Scientist: The target is a nuclear transport factor 2 family protein from Bacteroidales.

Target sequence: MTEGIADATLQKAMEKNASLLLSSFNTAVMEGKKPKIDKDWCTDGAKKSIEELWKNSTIACPLSLVKEKVTRLPGGGYQIRNIAITVLSAPKDKQDQEIVINFSNQGLIDYVNIALEQNRYVDIIGANISLKDFARRQIIVDFVESFRTAYNRKDIKYIESVFSDDALIITGKVIKVKKSDNPYFNSLGRERVEYMTQSKAQYIAGLKRCFKRNKYIDVEFEDIEVMRHPANPTIYGVTLKQEWGSSTYNDTGFVFLLIDFKDETQPCIQVRTWQPERYNNKVLDRNERFSLDSFNIH

Starting minibinder: MDFDALVDEMLRRMKGMSDEEIKEYLRRMLRDKFGVDDEDPNLDRFIDFLKDEFRAGRSAEYFRRILQALASED

All structures and binding outcomes here are predictions from modeled complexes, not measurements.

What happens with F46I, E53R and I66Y in the binder?

Colleague: A large predicted loss, with no reliable binding pose. Phe46, in the binder's third helix, originally rests against target Leu131 and Phe134, while Glu53 and Ile66 only graze the target. Losing the aromatic ring may matter, but the substitutions cannot be separated.

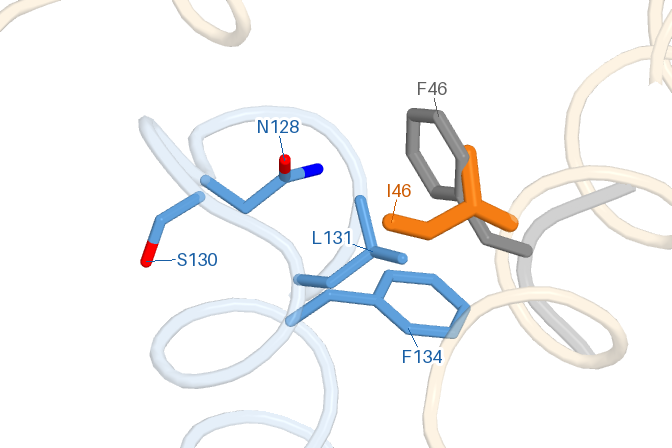
F46I near target Leu131 and Phe134, overlaid on the earlier pose, with the old side chain gray, the new orange and target residues blue. The close-ups each come from a single predicted structure, whose polar contacts are dashed; the text follows the consensus of the predictions, so the two can differ.

Scientist: And L43V, R45N and A69M?

Colleague: That variant comes out far behind in the prediction. Val43 nearly loses target Leu131. Asn45 hydrogen-bonds to the backbone of target Arg72 and touches Phe134, but gives up arginine's contacts with Leu73, Pro74 and Gln138. Met69 gains target Ile129, apparently without compensating for the shorter side chains.

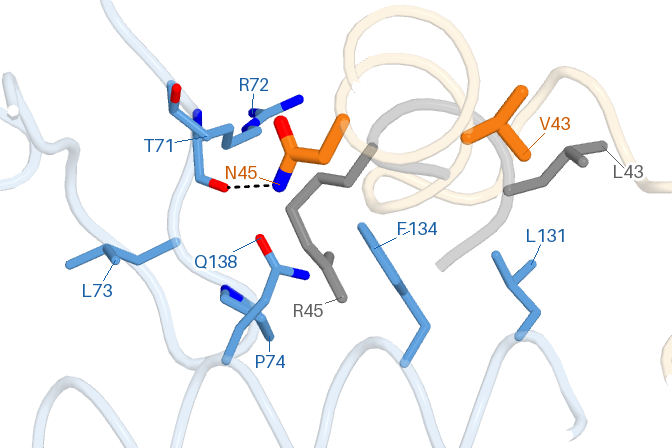
R45N and L43V with target Arg72, Pro74, Leu131 and Gln138.

Scientist: What about D52N alone?

Colleague: The predicted loss is large. Asp52, in the third helix, forms a salt bridge with target Lys69, whereas neutral asparagine only brushes target Asn82. The binder shifts, and its Phe49 leaves target Val122 and Gly126. The charge pair probably helps hold this pose.

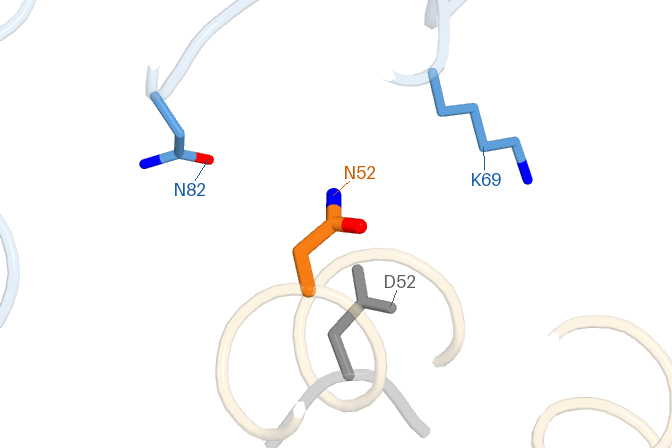
D52N with target Lys69 and Asn82.

Scientist: How does F49Y fare?

Colleague: It falls far behind in the prediction, with no dependable pose. Phe49, on the same helix, lies against target Val122, Ile125, Gly126 and Phe134. That nonpolar patch may offer tyrosine's hydroxyl neither room nor a partner.

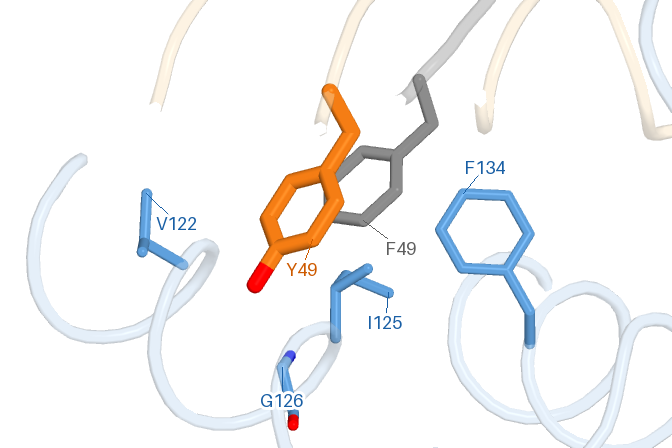
F49Y with target Val122, Ile125, Gly126 and Phe134.

Scientist: And F46V?

Colleague: Another large predicted loss, again without a trustworthy pose. This isolates position 46 and suggests that a small, branched side chain cannot replace the ring against target Leu131 and Phe134, even though it is hydrophobic.

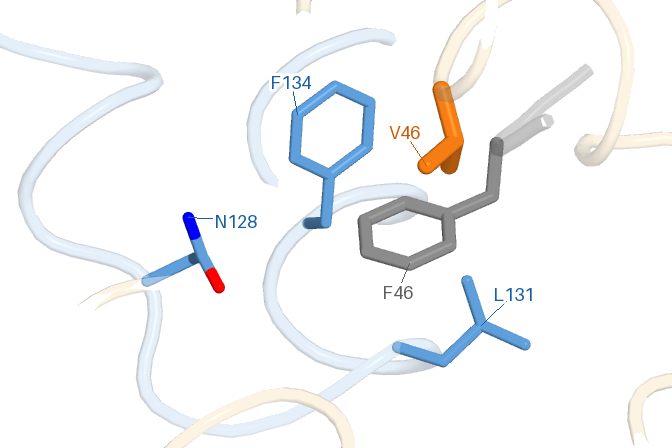
F46V with target Leu131 and Phe134.

Scientist: What do S18W, N42V and F46D do together?

Colleague: They come out far behind in the prediction, and no convincing pose emerges. Ser18 sits in a loop without steady target contact, while Asn42 touches target Leu131 and Ala135. Putting a charge in Phe46's hydrophobic site is a plausible cause, though untested alone.

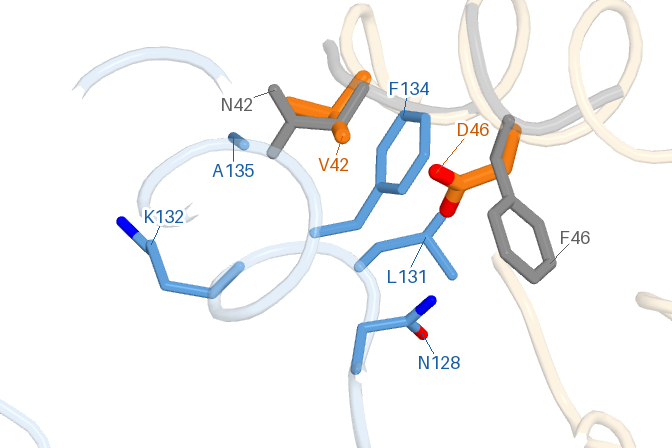
N42V and F46D, overlaid on the earlier pose, with target Leu131, Phe134 and Ala135.

Scientist: How about S18I, R58V and A69Q?

Colleague: The prediction shows a large loss. Ile18 makes no lasting contact, Val58 drops arginine's light touch on target Val122, and Gln69 settles against target Asn128. The pose shifts, separating binder Phe49 from Val122 and binder Leu70 from target Ser130. No single substitution can be blamed.

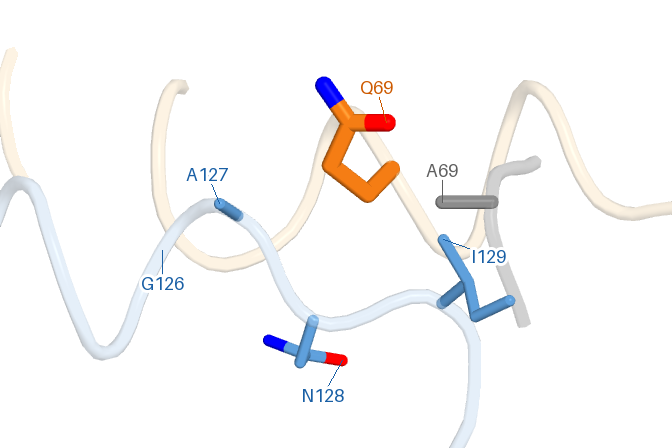
A69Q with target Asn128 and Ile129.

Scientist: What does E53D do?

Colleague: It brings a large predicted loss and leaves the pose uncertain. Glu53 only skims target Val122, so contacts don't explain this. Aspartate's weaker tendency to form helices might unsettle the binder's third helix.

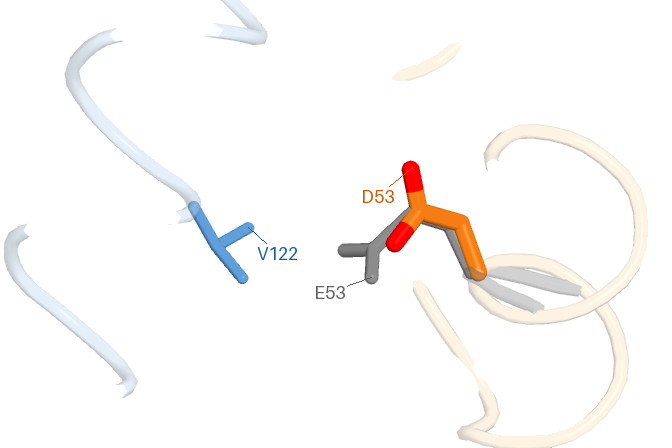
E53D, overlaid on the earlier pose, with target Val122.

Scientist: And K23Y, R45M and D52N together?

Colleague: This variant comes out ahead in the prediction and becomes the working design. Tyr23, in the second helix, reaches target Gly4, where lysine had no steady contact. Met45 trades arginine's hydrogen bond to target Gln138 for packing against Pro74, Phe134, Ala135 and Gln138, a largely nonpolar site suited to its flexible chain. Asn52 hydrogen-bonds to the backbone of target Lys69. The pose shifts, bringing binder Asp44 onto target Arg72 and binder Asp48 onto target Thr71. Since D52N loses alone, its effect appears to depend on the accompanying substitutions.

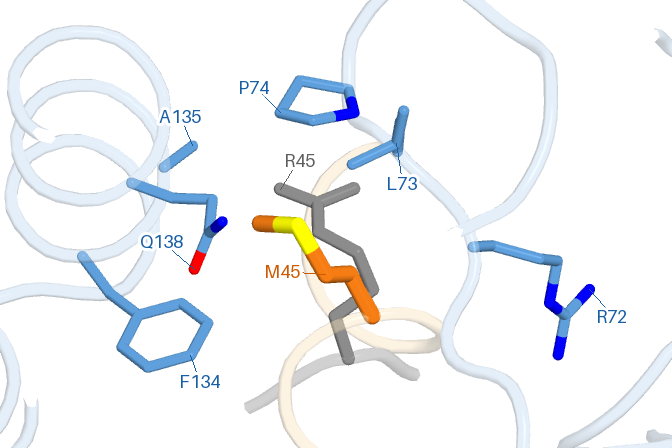
R45M with target Pro74, Phe134, Ala135 and Gln138.

Scientist: What about adding R27N, N52S and D74W?

Colleague: That is a predicted loss. Ser52 lacks asparagine's backbone hydrogen bond and scarcely reaches target Lys69, which may contribute. Neither Asn27 nor Trp74 holds a target contact, and binder Tyr23 loses target Gly4.

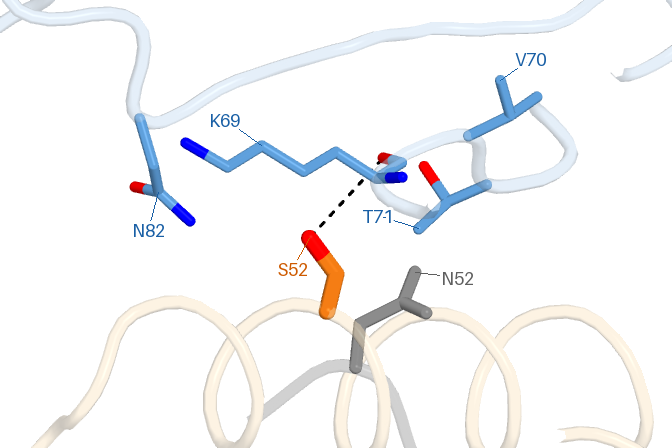
N52S with target Lys69 and Thr71.

Scientist: How does Y62F compare?

Colleague: It gives a predicted gain and is carried forward. Both rings, in the fourth helix, pack against target Val122, and binder Ile66 now meets target Gly126, though binder Leu70 leaves target Leu131. Removing the hydroxyl probably suits this nonpolar surface.

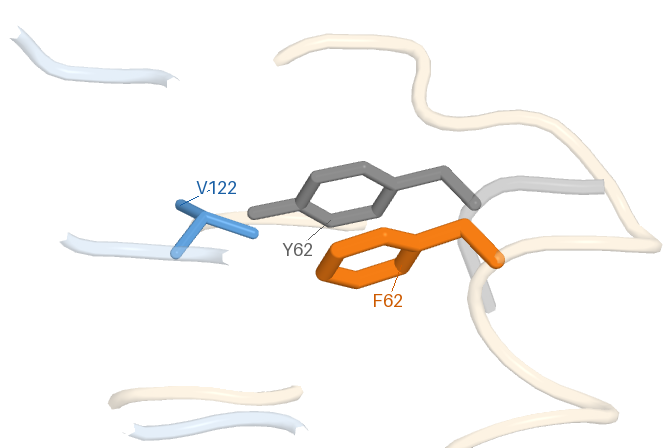
Y62F with target Val122.

Scientist: And L70H?

Colleague: Histidine comes out ahead in the prediction and joins the working design. Leu70, also in the fourth helix, rests on target Ser130. His70 keeps that contact, adds Ile129 and Leu131, and hydrogen-bonds to Asn128. A polar ring seems to suit this target loop because it can both pack and bond, even as binder Val36 and Asn42 lose Leu131.

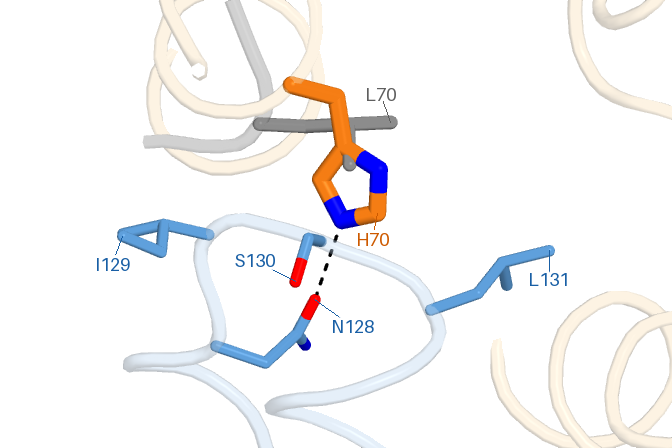
L70H with target Asn128, Ile129, Ser130 and Leu131.

Scientist: What happens on reverting with Y23K?

Colleague: The prediction is about level, so Tyr23 stays. Tyrosine lies against target Gly4 and Arg72, while lysine puts a like charge near Arg72. This indifference suggests that R45M, perhaps together with D52N, matters more to the earlier gain.

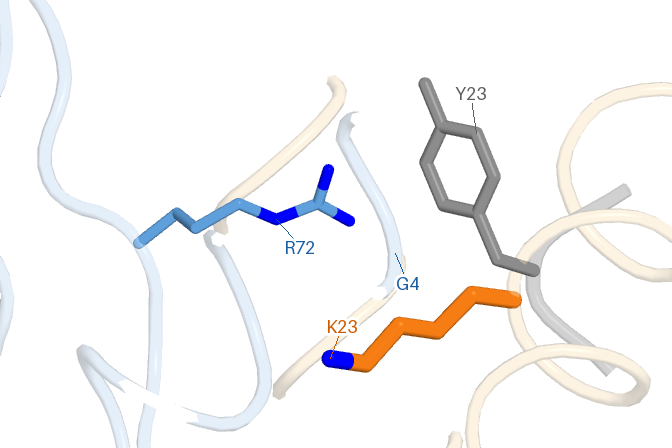
Y23K with target Gly4 and Arg72.

Scientist: And E24Q?

Colleague: Essentially no predicted change, and it is not kept. Neither side chain at this second-helix position holds a target contact, which may explain why the charge matters little.

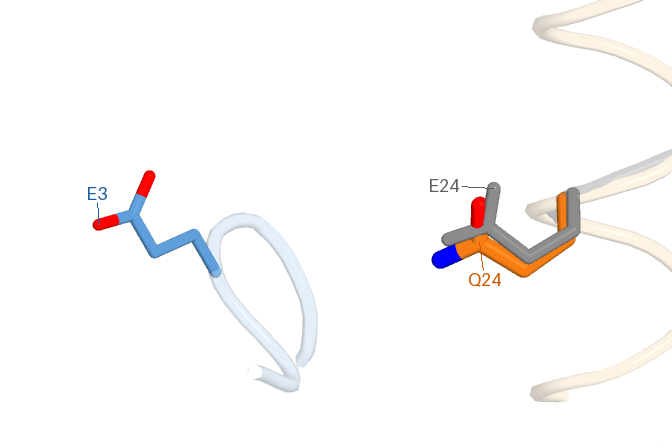
E24Q with target Glu3.

Scientist: What about V36I?

Colleague: It roughly ties in the prediction, so Val36 remains. The larger isoleucine in this binder loop packs against target Leu131, which valine only grazes. Extra contact does not necessarily improve predicted binding.

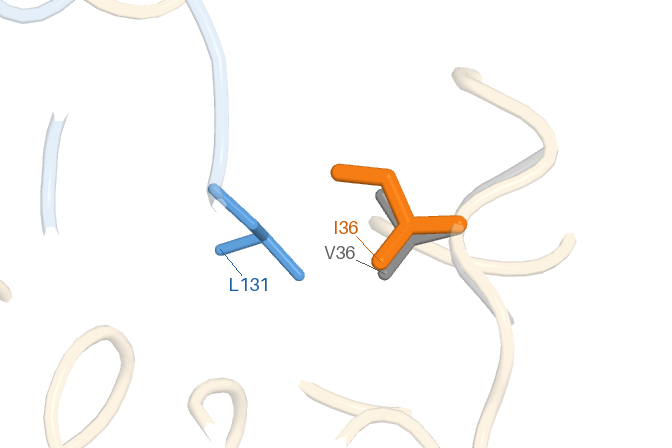
V36I with target Leu131.

Scientist: How does F62N do?

Colleague: It comes out far behind in the prediction. Asn62 still touches target Val122, but binder Arg58 loses that residue and binder Ile66 loses target Gly126. A small polar amide probably covers the patch poorly, consistent with phenylalanine also beating the more polar tyrosine.

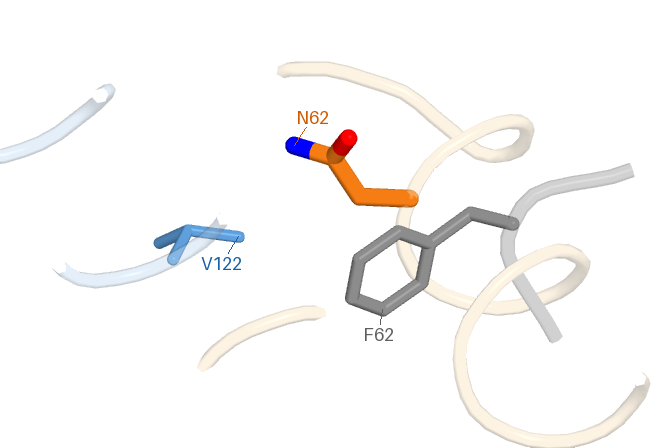
F62N with target Val122.

Scientist: And D48P?

Colleague: A large predicted loss. Asp48 packs on target Thr71 and binds Arg72 through both a salt bridge and a backbone hydrogen bond. Proline keeps none of this, and binder Tyr23 and Asp44 also lose Arg72. Proline may distort the third helix too, so charge need not be the whole explanation.

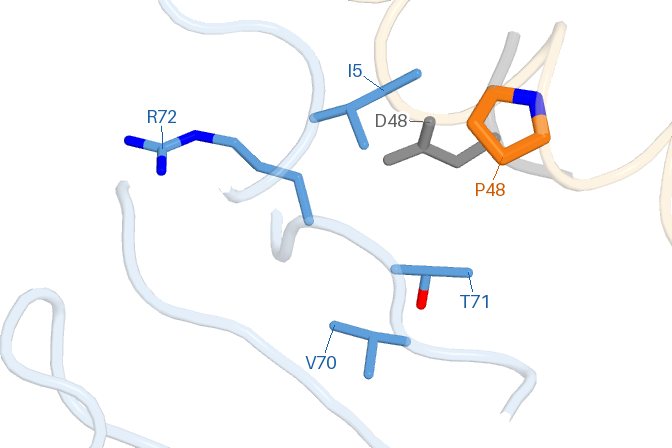
D48P with target Thr71 and Arg72.

Scientist: Which design is best overall?

Colleague: The one carrying K23Y, R45M, D52N, Y62F and L70H. It comes out far ahead of the start in the prediction, with a confidently modeled interface.

Its sequence: MDFDALVDEMLRRMKGMSDEEIYEYLRRMLRDKFGVDDEDPNLDMFIDFLKNEFRAGRSAEFFRRILQAHASED

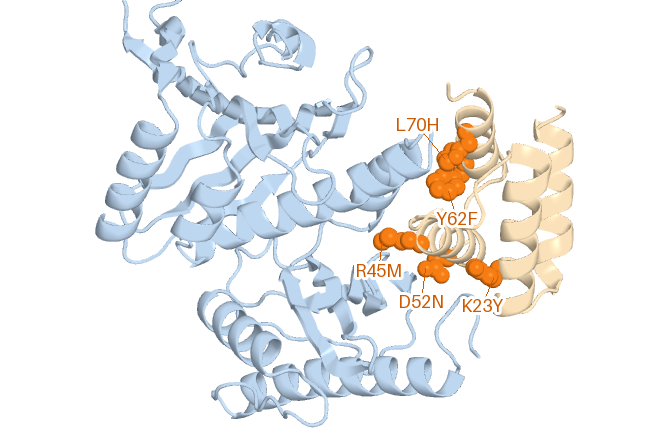
The final complex, with the target pale blue, the binder pale orange and side chains that differ from the start as orange spheres.

Scientist: What does this target want from a binder?

Colleague: The predictions favor nonpolar rings against its helical surface: binder Phe46 on target Leu131 and Phe134, Phe49 on Ile125, Gly126 and Phe134, and Phe62 on Val122. Flexible, hydrophobic Met45 appears to suit the site between target Pro74 and Phe134, though it is never tested alone.

Around that core, they favor matched polar groups: binder Asp44 and Asp48 paired with target Arg72, and His70 bonded to target Asn128. Against target Lys69, position 52 prefers aspartate in the starting pose, with asparagine succeeding only in the variant that also brings Met45 and Tyr23.

The tested changes at binder positions 23, 24 and 36 make little predicted difference in the best design. The predictions argue against shrinking Phe46, adding polarity at 49 or 62, shortening Glu53 to aspartate, and placing proline at 48.